Q: The target is a tautomerase family protein from Gammaproteobacteria.

Target sequence: MPNLTFYISENHSDKFKKLGDFTHKCSALCCEILGAEPKNVHIIFVDVKPGCGQPVYAELFYRLTTLRTHEVMENFMRELDFATQQASGLMPRIRCFGSPAEHLFARN

Starting minibinder sequence: MSEEESRKIFKETLRRVLGGLIEAGELKLSEEVLELAESDDRKSEEELAEAVERLLKKNGFSEEEIKFYLKNLRFRVKQERRRAAAAQ

Backbone model:
């Protein structure tokens, strides 16, 4: 954790032509803004059938810490928004869900 | 970008970082915080970063927490300067 998932409308998946570069950028945002260890960053891209809403939805699950204040998370969302628009030309919907450490159970 | 614009970005970012800590209850507003946030352009970026480090130490932040916020500040300044340069 952090676990970052992009749900991308199948009608727009071709807009992410350099996915490796984009993945590297998103990983850097997690490490540089959230203070994540590189080995703990998990990023996946899921092609989906669109129902309604924005063609790209970015969802972050992360551990709450005293360092990850509201202001830090606002900055993360701003940078992710910028990076996603630069990579794809699409404005993402971004939602970040934080959990206290005692509410997180992990294996592997 | 001019040196003046570059320093303005640094100072604005610094205010946001300190303001965020105050909003979160991790730092109390004090005269020292106000002096740092309101400092004029006489201090270098290095001097301001050192002042932030000293302020956070005085307020009970661990060395790891201080490194986090200084790294966050520097990265944000870099990104804001990049955006400002692209807009010109």
């Amino acid at each position: 954790m952090p676990n970052l998932t992009f749900y991308i409308s199948e009608n727009h998946s071709d807009k992410f032509k350099k996915l490796g570069d984009f993945t590297h950028k998103c990983s850097a945002l997690c490490c540089e803004i959230l203070g994540a260890e590189p080995k703990n960053v998990h990023i996946i891209f899921v092609d989906v059938k669109p129902g309604c809403g924005q063609p790209v939805y970015a969802e972050l699950f992360y551990r709450l810490t005293t360092l990850r204040t509201h202001e830090v998370m606002e900055n993360f969302m701003r940078e992710l928004d910028f990076a996603t628009q630069q990579a794809s030309g699409l404005m993402p919907r971004i939602r970040c869900f934080g959990s206290p450490a005692e509410h997180l159970f992990a294996r592997n | 970008m001019s040196e003046e614009e570059s320093r303005k970005i640094f100072k604005e970012t610094l205010r946001r970082v300190l303001g965020g800590l105050i909003e979160a209850g991790e730092l109390k507003l004090s005269e020292e915080v106000l002096e740092l946030a309101e400092s004029d352009d006489r201090k270098s970026e290095e001097e301001l970063a050192e002042a932030v480090e000293r302020l956070l130490k005085k307020n009970g932040f661990s060395e790891e927490e201080i490194k986090f916020y200084l790294k966050n500040l520097r990265f944000r300044v870099k990104q804001e300067r990049r955006r400002a340069a692209a807009a010109q």

A: All the structures and changes in binding discussed here are predictions, not measurements.

Q: How does Ala24→His, in the binder's first helix, compare with the starting design?

A: It ranks worse. Ala24 rests against the target's Thr69, and with histidine there the model cannot place the binder reliably. The spot may have too little room for a ring.

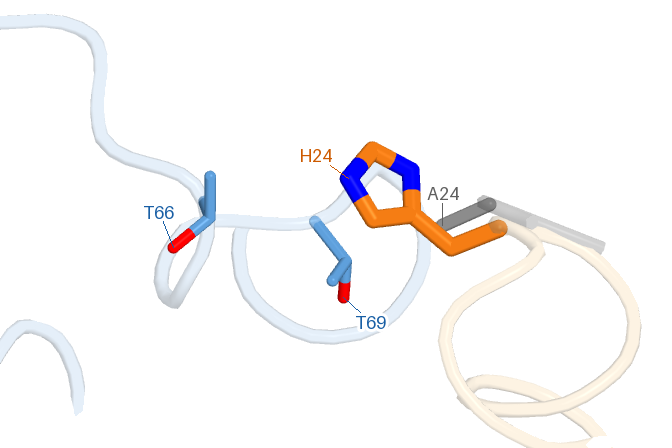
Ala24→His, with the old side chain in gray, the new one in orange, and target residues Thr66 and Thr69 in blue. Here and below, any dashes link polar atoms that lie close in one sampled model; the text goes by what most predictions agree on, which may be fewer bonds.

Q: What about Phe75→Leu, in the binder's fourth helix?

A: That variant scores far below the start. Phe75 lies against the target's Leu29, Glu32 and Ile33. Leucine is also hydrophobic, but it leaves the binding geometry uncertain, perhaps because it cannot cover this patch as a broad, flat ring does.

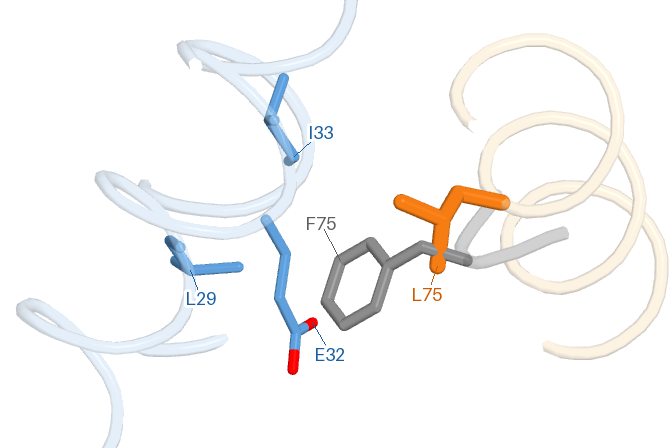
Phe75→Leu beside target residues Leu29, Glu32 and Ile33.

Q: And Asn72→Trp, one turn earlier on that helix?

A: It underperforms badly in silico. The small amide of Asn72 forms a hydrogen bond with the backbone of the target's Ile33. Tryptophan is probably too bulky for such a close approach, and no dependable complex emerges.

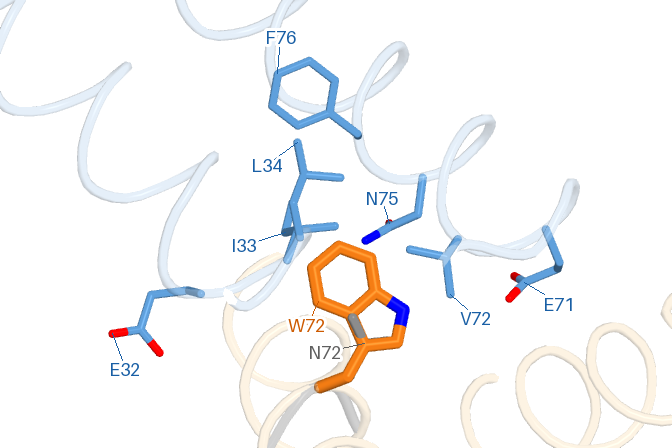
Asn72→Trp laid onto the earlier design's pose, with target residues Glu32, Ile33, Leu34, Glu71, Val72, Asn75 and Phe76.

Q: What does Glu65→Leu do, further back along helix 4?

A: It is predicted to weaken binding greatly. Glu65 leans on the target's Leu67, so leucine might seem a natural partner, yet the model loses confidence in the binder's placement. That contact alone does not explain the drop.

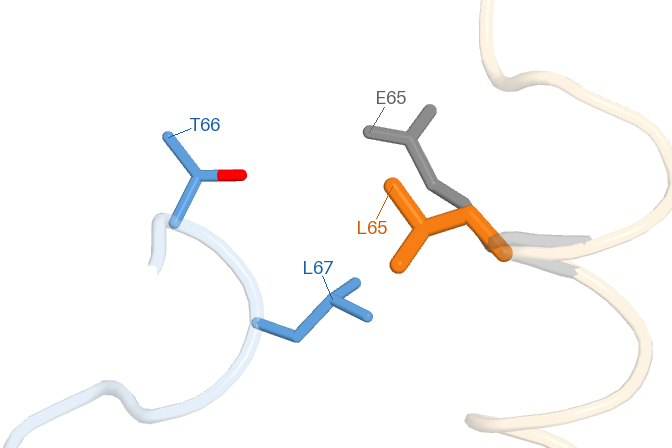
Glu65→Leu superimposed on the earlier design's pose, near target residues Thr66 and Leu67.

Q: Back at binder position 75, how does Phe75→Val fare?

A: It ranks far worse than the start, with no clear docking arrangement. Valine has even less reach than leucine toward the target's Leu29, Glu32 and Ile33. Together, the two substitutions suggest that this patch needs the ring's size or shape as well as its hydrophobicity.

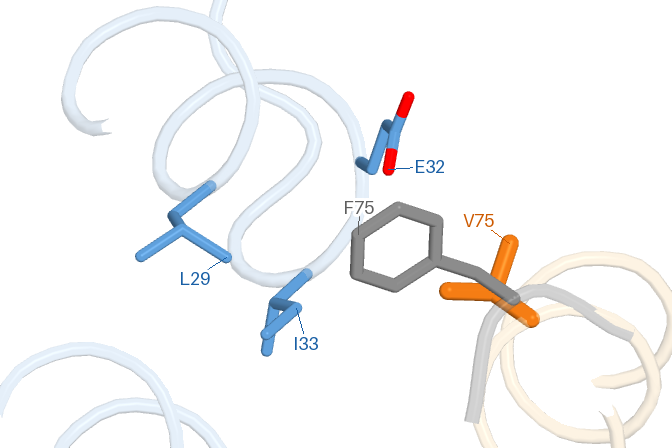
Phe75→Val with target residues Leu29, Glu32 and Ile33.

Q: What happens with Tyr69→Arg, also in helix 4?

A: It scores about level with the start and is not kept. Tyr69 sits against the target's Leu67 and hydrogen-bonds to its backbone, whereas arginine only grazes Thr66 and Leu67. Elsewhere, the binder's Glu65 loses contact with Leu67, Asn72 shifts its hydrogen bond from the backbone of target Ile33 to that of Glu32, and Arg83 settles against target Arg78. The tyrosine's hydrogen bond appears dispensable.

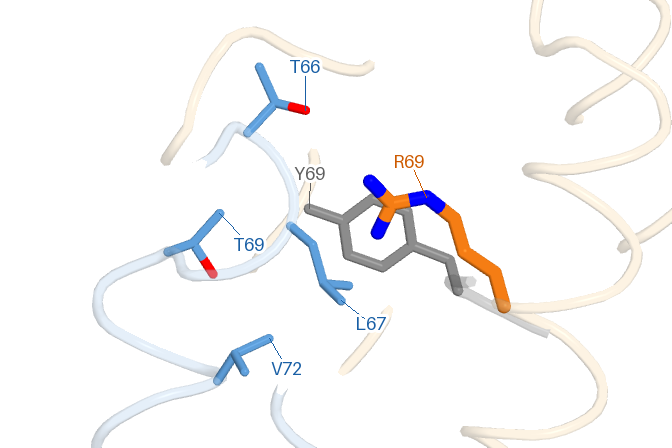
Tyr69→Arg among target residues Thr66, Leu67, Thr69 and Val72.

Q: How does the model treat Glu65→Val?

A: It scores below the start. Glutamate's contact with target Leu67 gives way to an uncertain complex, although the penalty is smaller than with leucine. Since both hydrophobic replacements lose ground, the charge or polarity of Glu65 may matter.

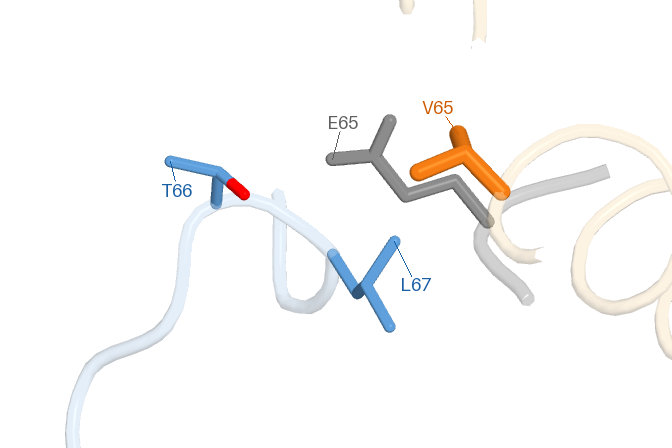
Glu65→Val next to target residues Thr66 and Leu67.

Q: And Val17→His, in the binder's first helix?

A: This variant is much less likely to bind, by the model, which finds no convincing position for it. Val17 has only marginal contact with the target's Glu71. A polar ring might disturb the binder's own packing, but the interface contacts do not settle the cause.

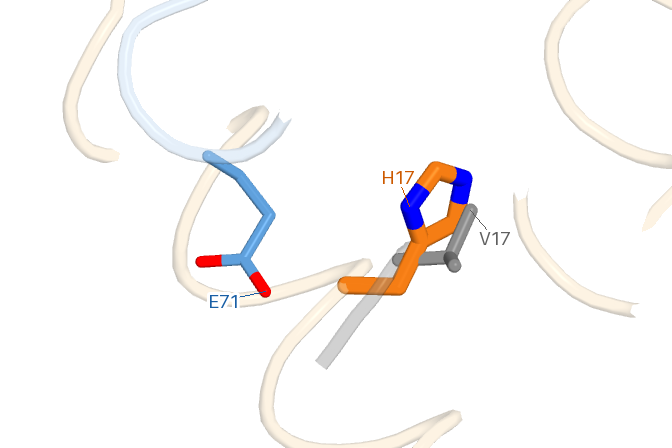
Val17→His near target residue Glu71.

Q: What comes of Phe68→Val, in helix 4?

A: The ranking is essentially unchanged, so the start remains the current lead. Phe68 meets the target's Gly35 and Leu67, while valine reaches only Leu67. The binder's Tyr69 gains hydrogen bonds to target Thr66, and Asn72 comes against Leu67 as Glu65 leaves it. These adjustments may offset the missing ring.

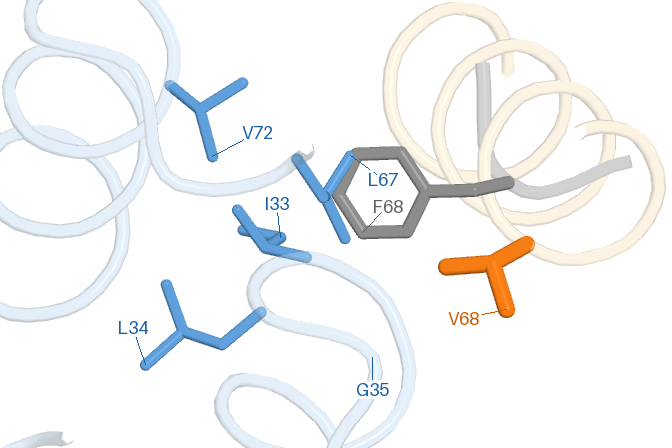
Phe68→Val with target residues Ile33, Leu34, Gly35, Leu67 and Val72.

Q: How about Arg83→Ile, toward the end of that helix?

A: It underperforms by a wide margin in silico. Arg83 forms a salt bridge with the target's Glu79 and lies against Phe82, though it is also near the like-charged Arg78. Isoleucine leaves the docking unresolved. Losing the salt bridge and the long reach probably costs more than removing the repulsion saves.

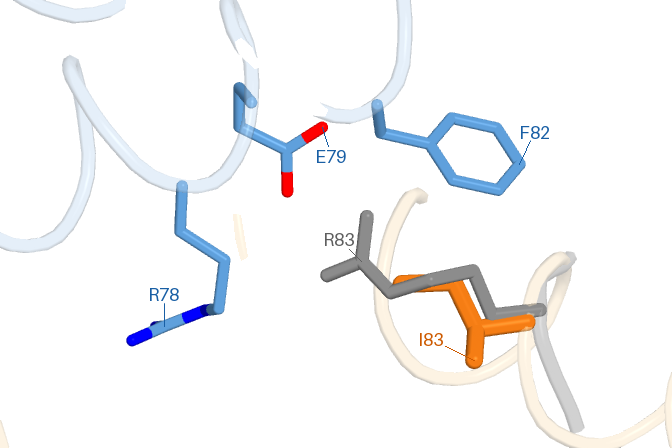
Arg83→Ile laid onto the earlier design's pose, with target residues Arg78, Glu79 and Phe82.

Q: What is the result for Asn72→Asp?

A: Binding is predicted to weaken sharply, and the binder's position becomes doubtful. Aspartate is about the size of asparagine but cannot donate a side-chain hydrogen bond to the backbone of target Ile33, and it brings negative charge near Glu32. Taken with the tryptophan result, this suggests a need for a compact, neutral donor.

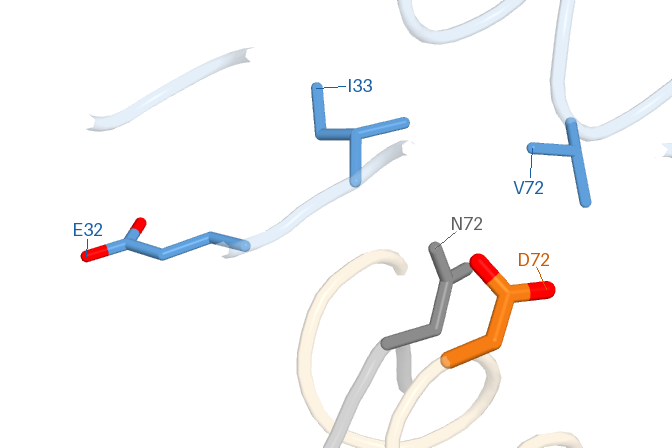
Asn72→Asp beside target residues Glu32, Ile33 and Val72.

Q: And Val17→Ile, in helix 1?

A: It scores far above the start and becomes the current lead. Like valine, isoleucine only brushes the target's Glu71, so direct contact does not account for the gain. A slightly larger hydrophobic side chain may support the binder's fold in a way that polar histidine cannot.

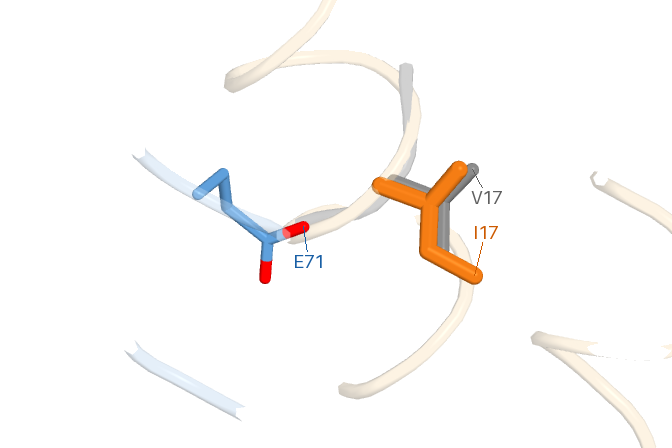
Val17→Ile near target residue Glu71.

Q: With Ile17 carried forward, what does Leu21→Gly do, one turn along the same helix?

A: It ranks far worse than the current lead and yields no trustworthy complex. Leu21 makes only glancing contact with the target's Thr69. Glycine removes the side chain and tends to destabilize helices, so the damage plausibly lies within the binder.

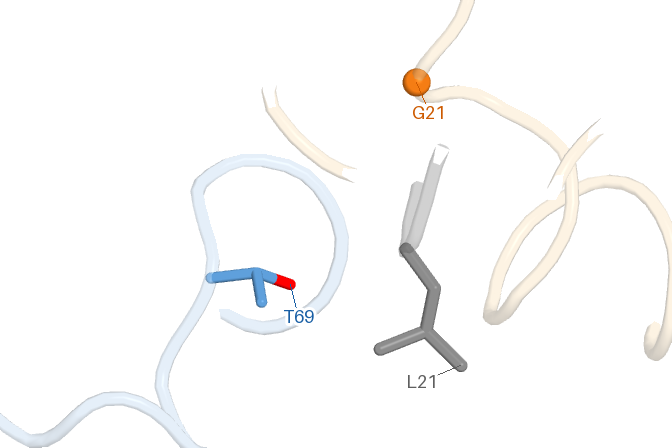
Leu21→Gly superimposed on the earlier design's pose, near target residue Thr69.

Q: How does Phe68→Trp compare?

A: It scores far below the current lead, in which Phe68 nestles among the target's Leu34, Gly35, Leu67 and Val72. Tryptophan keeps only Gly35 and Leu67. The binder also loses Glu65's contact with Leu67, Tyr69's hydrogen bond to that residue's backbone, and Lys71's packing against target Glu32. It gains a hydrogen bond from Asn72 to the Glu32 backbone and a contact from Arg83 to target Arg78, apparently too little compensation. Since valine is tolerated in the starting design, excess bulk is the likely problem.

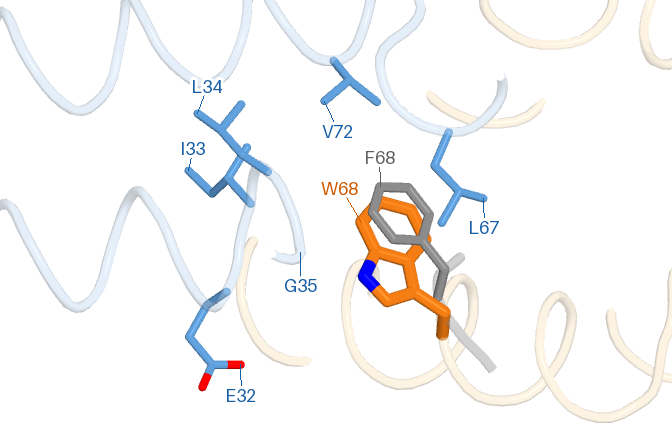
Phe68→Trp among target residues Glu32, Ile33, Leu34, Gly35, Leu67 and Val72.

Q: What about Glu26→Leu, in a loop of the binder?

A: It outperforms the current lead in silico and is carried forward. Glu26 just skims the target's Thr66, while leucine lightly touches both Thr66 and Thr69. An uncharged side chain may suit the threonine methyl groups better, though such faint contacts make that tentative.

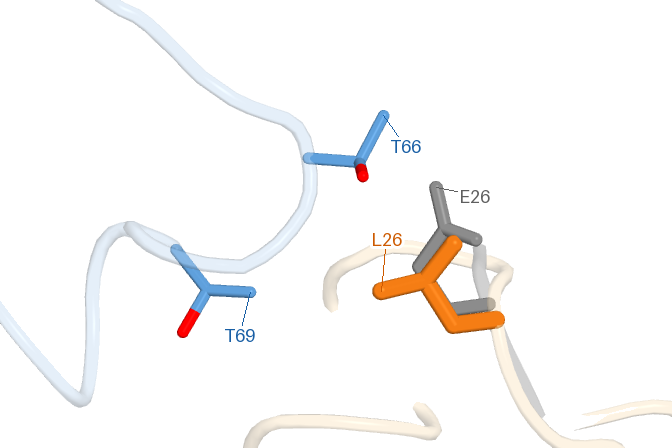
Glu26→Leu beside target residues Thr66 and Thr69.

Q: With Ile17 and Leu26 in place, how does Tyr69→Ile fare?

A: It is predicted to strengthen binding, and this variant becomes the current lead. Isoleucine gives up the hydrogen bond to the backbone of target Leu67 but stays against that residue. The binder's Leu26 now sits more firmly on target Thr66, while Lys71 loses its salt bridge to target Glu32. Arginine also lacks the backbone bond but makes little contact and brings no gain, so compact hydrophobic packing may be the advantage.

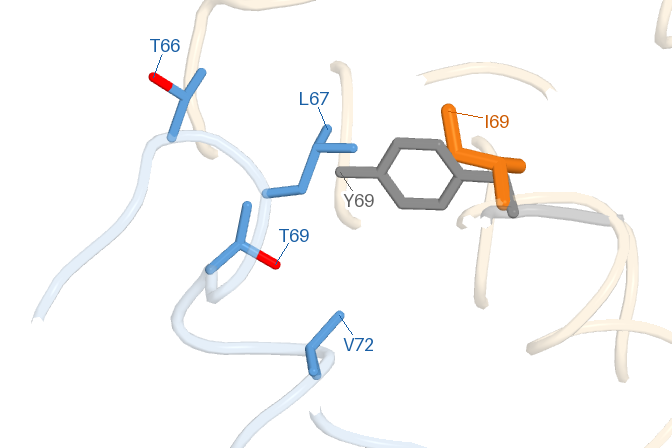
Tyr69→Ile with target residues Thr66, Leu67, Thr69 and Val72.

Q: Which design ranks best overall?

A: The one carrying Val17→Ile/Glu26→Leu/Tyr69→Ile. It ranks far better than the start, and its interface is predicted with confidence.

Its sequence: MSEEESRKIFKETLRRILGGLIEAGLLKLSEEVLELAESDDRKSEEELAEAVERLLKKNGFSEEEIKFILKNLRFRVKQERRRAAAAQ

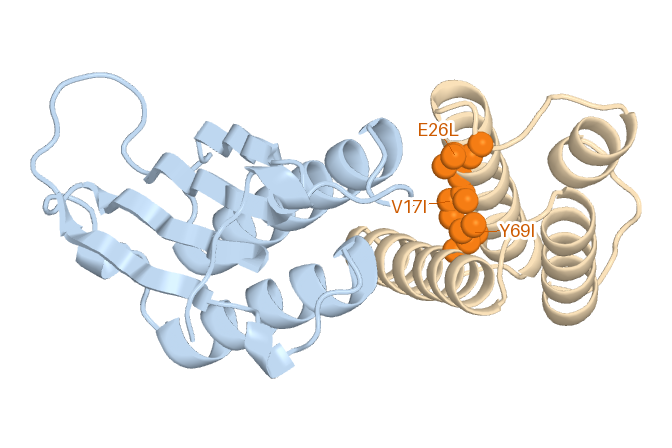
The whole final complex, with the target in pale blue, the binder in pale orange, and the side chains changed by Val17→Ile/Glu26→Leu/Tyr69→Ile as orange spheres.

Q: What does this target want from a binder?

A: The predictions favor an interface carried mainly by the binder's fourth helix. On its hydrophobic side, Phe75 covers target Leu29, Glu32 and Ile33; Phe68 fits among target Leu34, Gly35, Leu67 and Val72; and Ile69 adds compact packing against Leu67. Among polar residues, they favor Asn72 as a small donor to the target backbone at Glu32 and Ile33, glutamate at binder position 65, and the long, positive Arg83 against target Glu79 and Phe82. The binder's Arg76 and Glu80 form modelled salt bridges with target Glu71 and Arg78, respectively, though no variant tests them.

Away from that helix, the predictions favor hydrophobic Ile17, Leu21 and Leu26 in the binder, and a small Ala24 against target Thr69. They argue against tryptophan at binder positions 68 and 72, negative charge at 72, smaller aliphatic side chains at 75, hydrophobic replacements at 65 and 83, histidine at 17 or 24, and glycine at 21.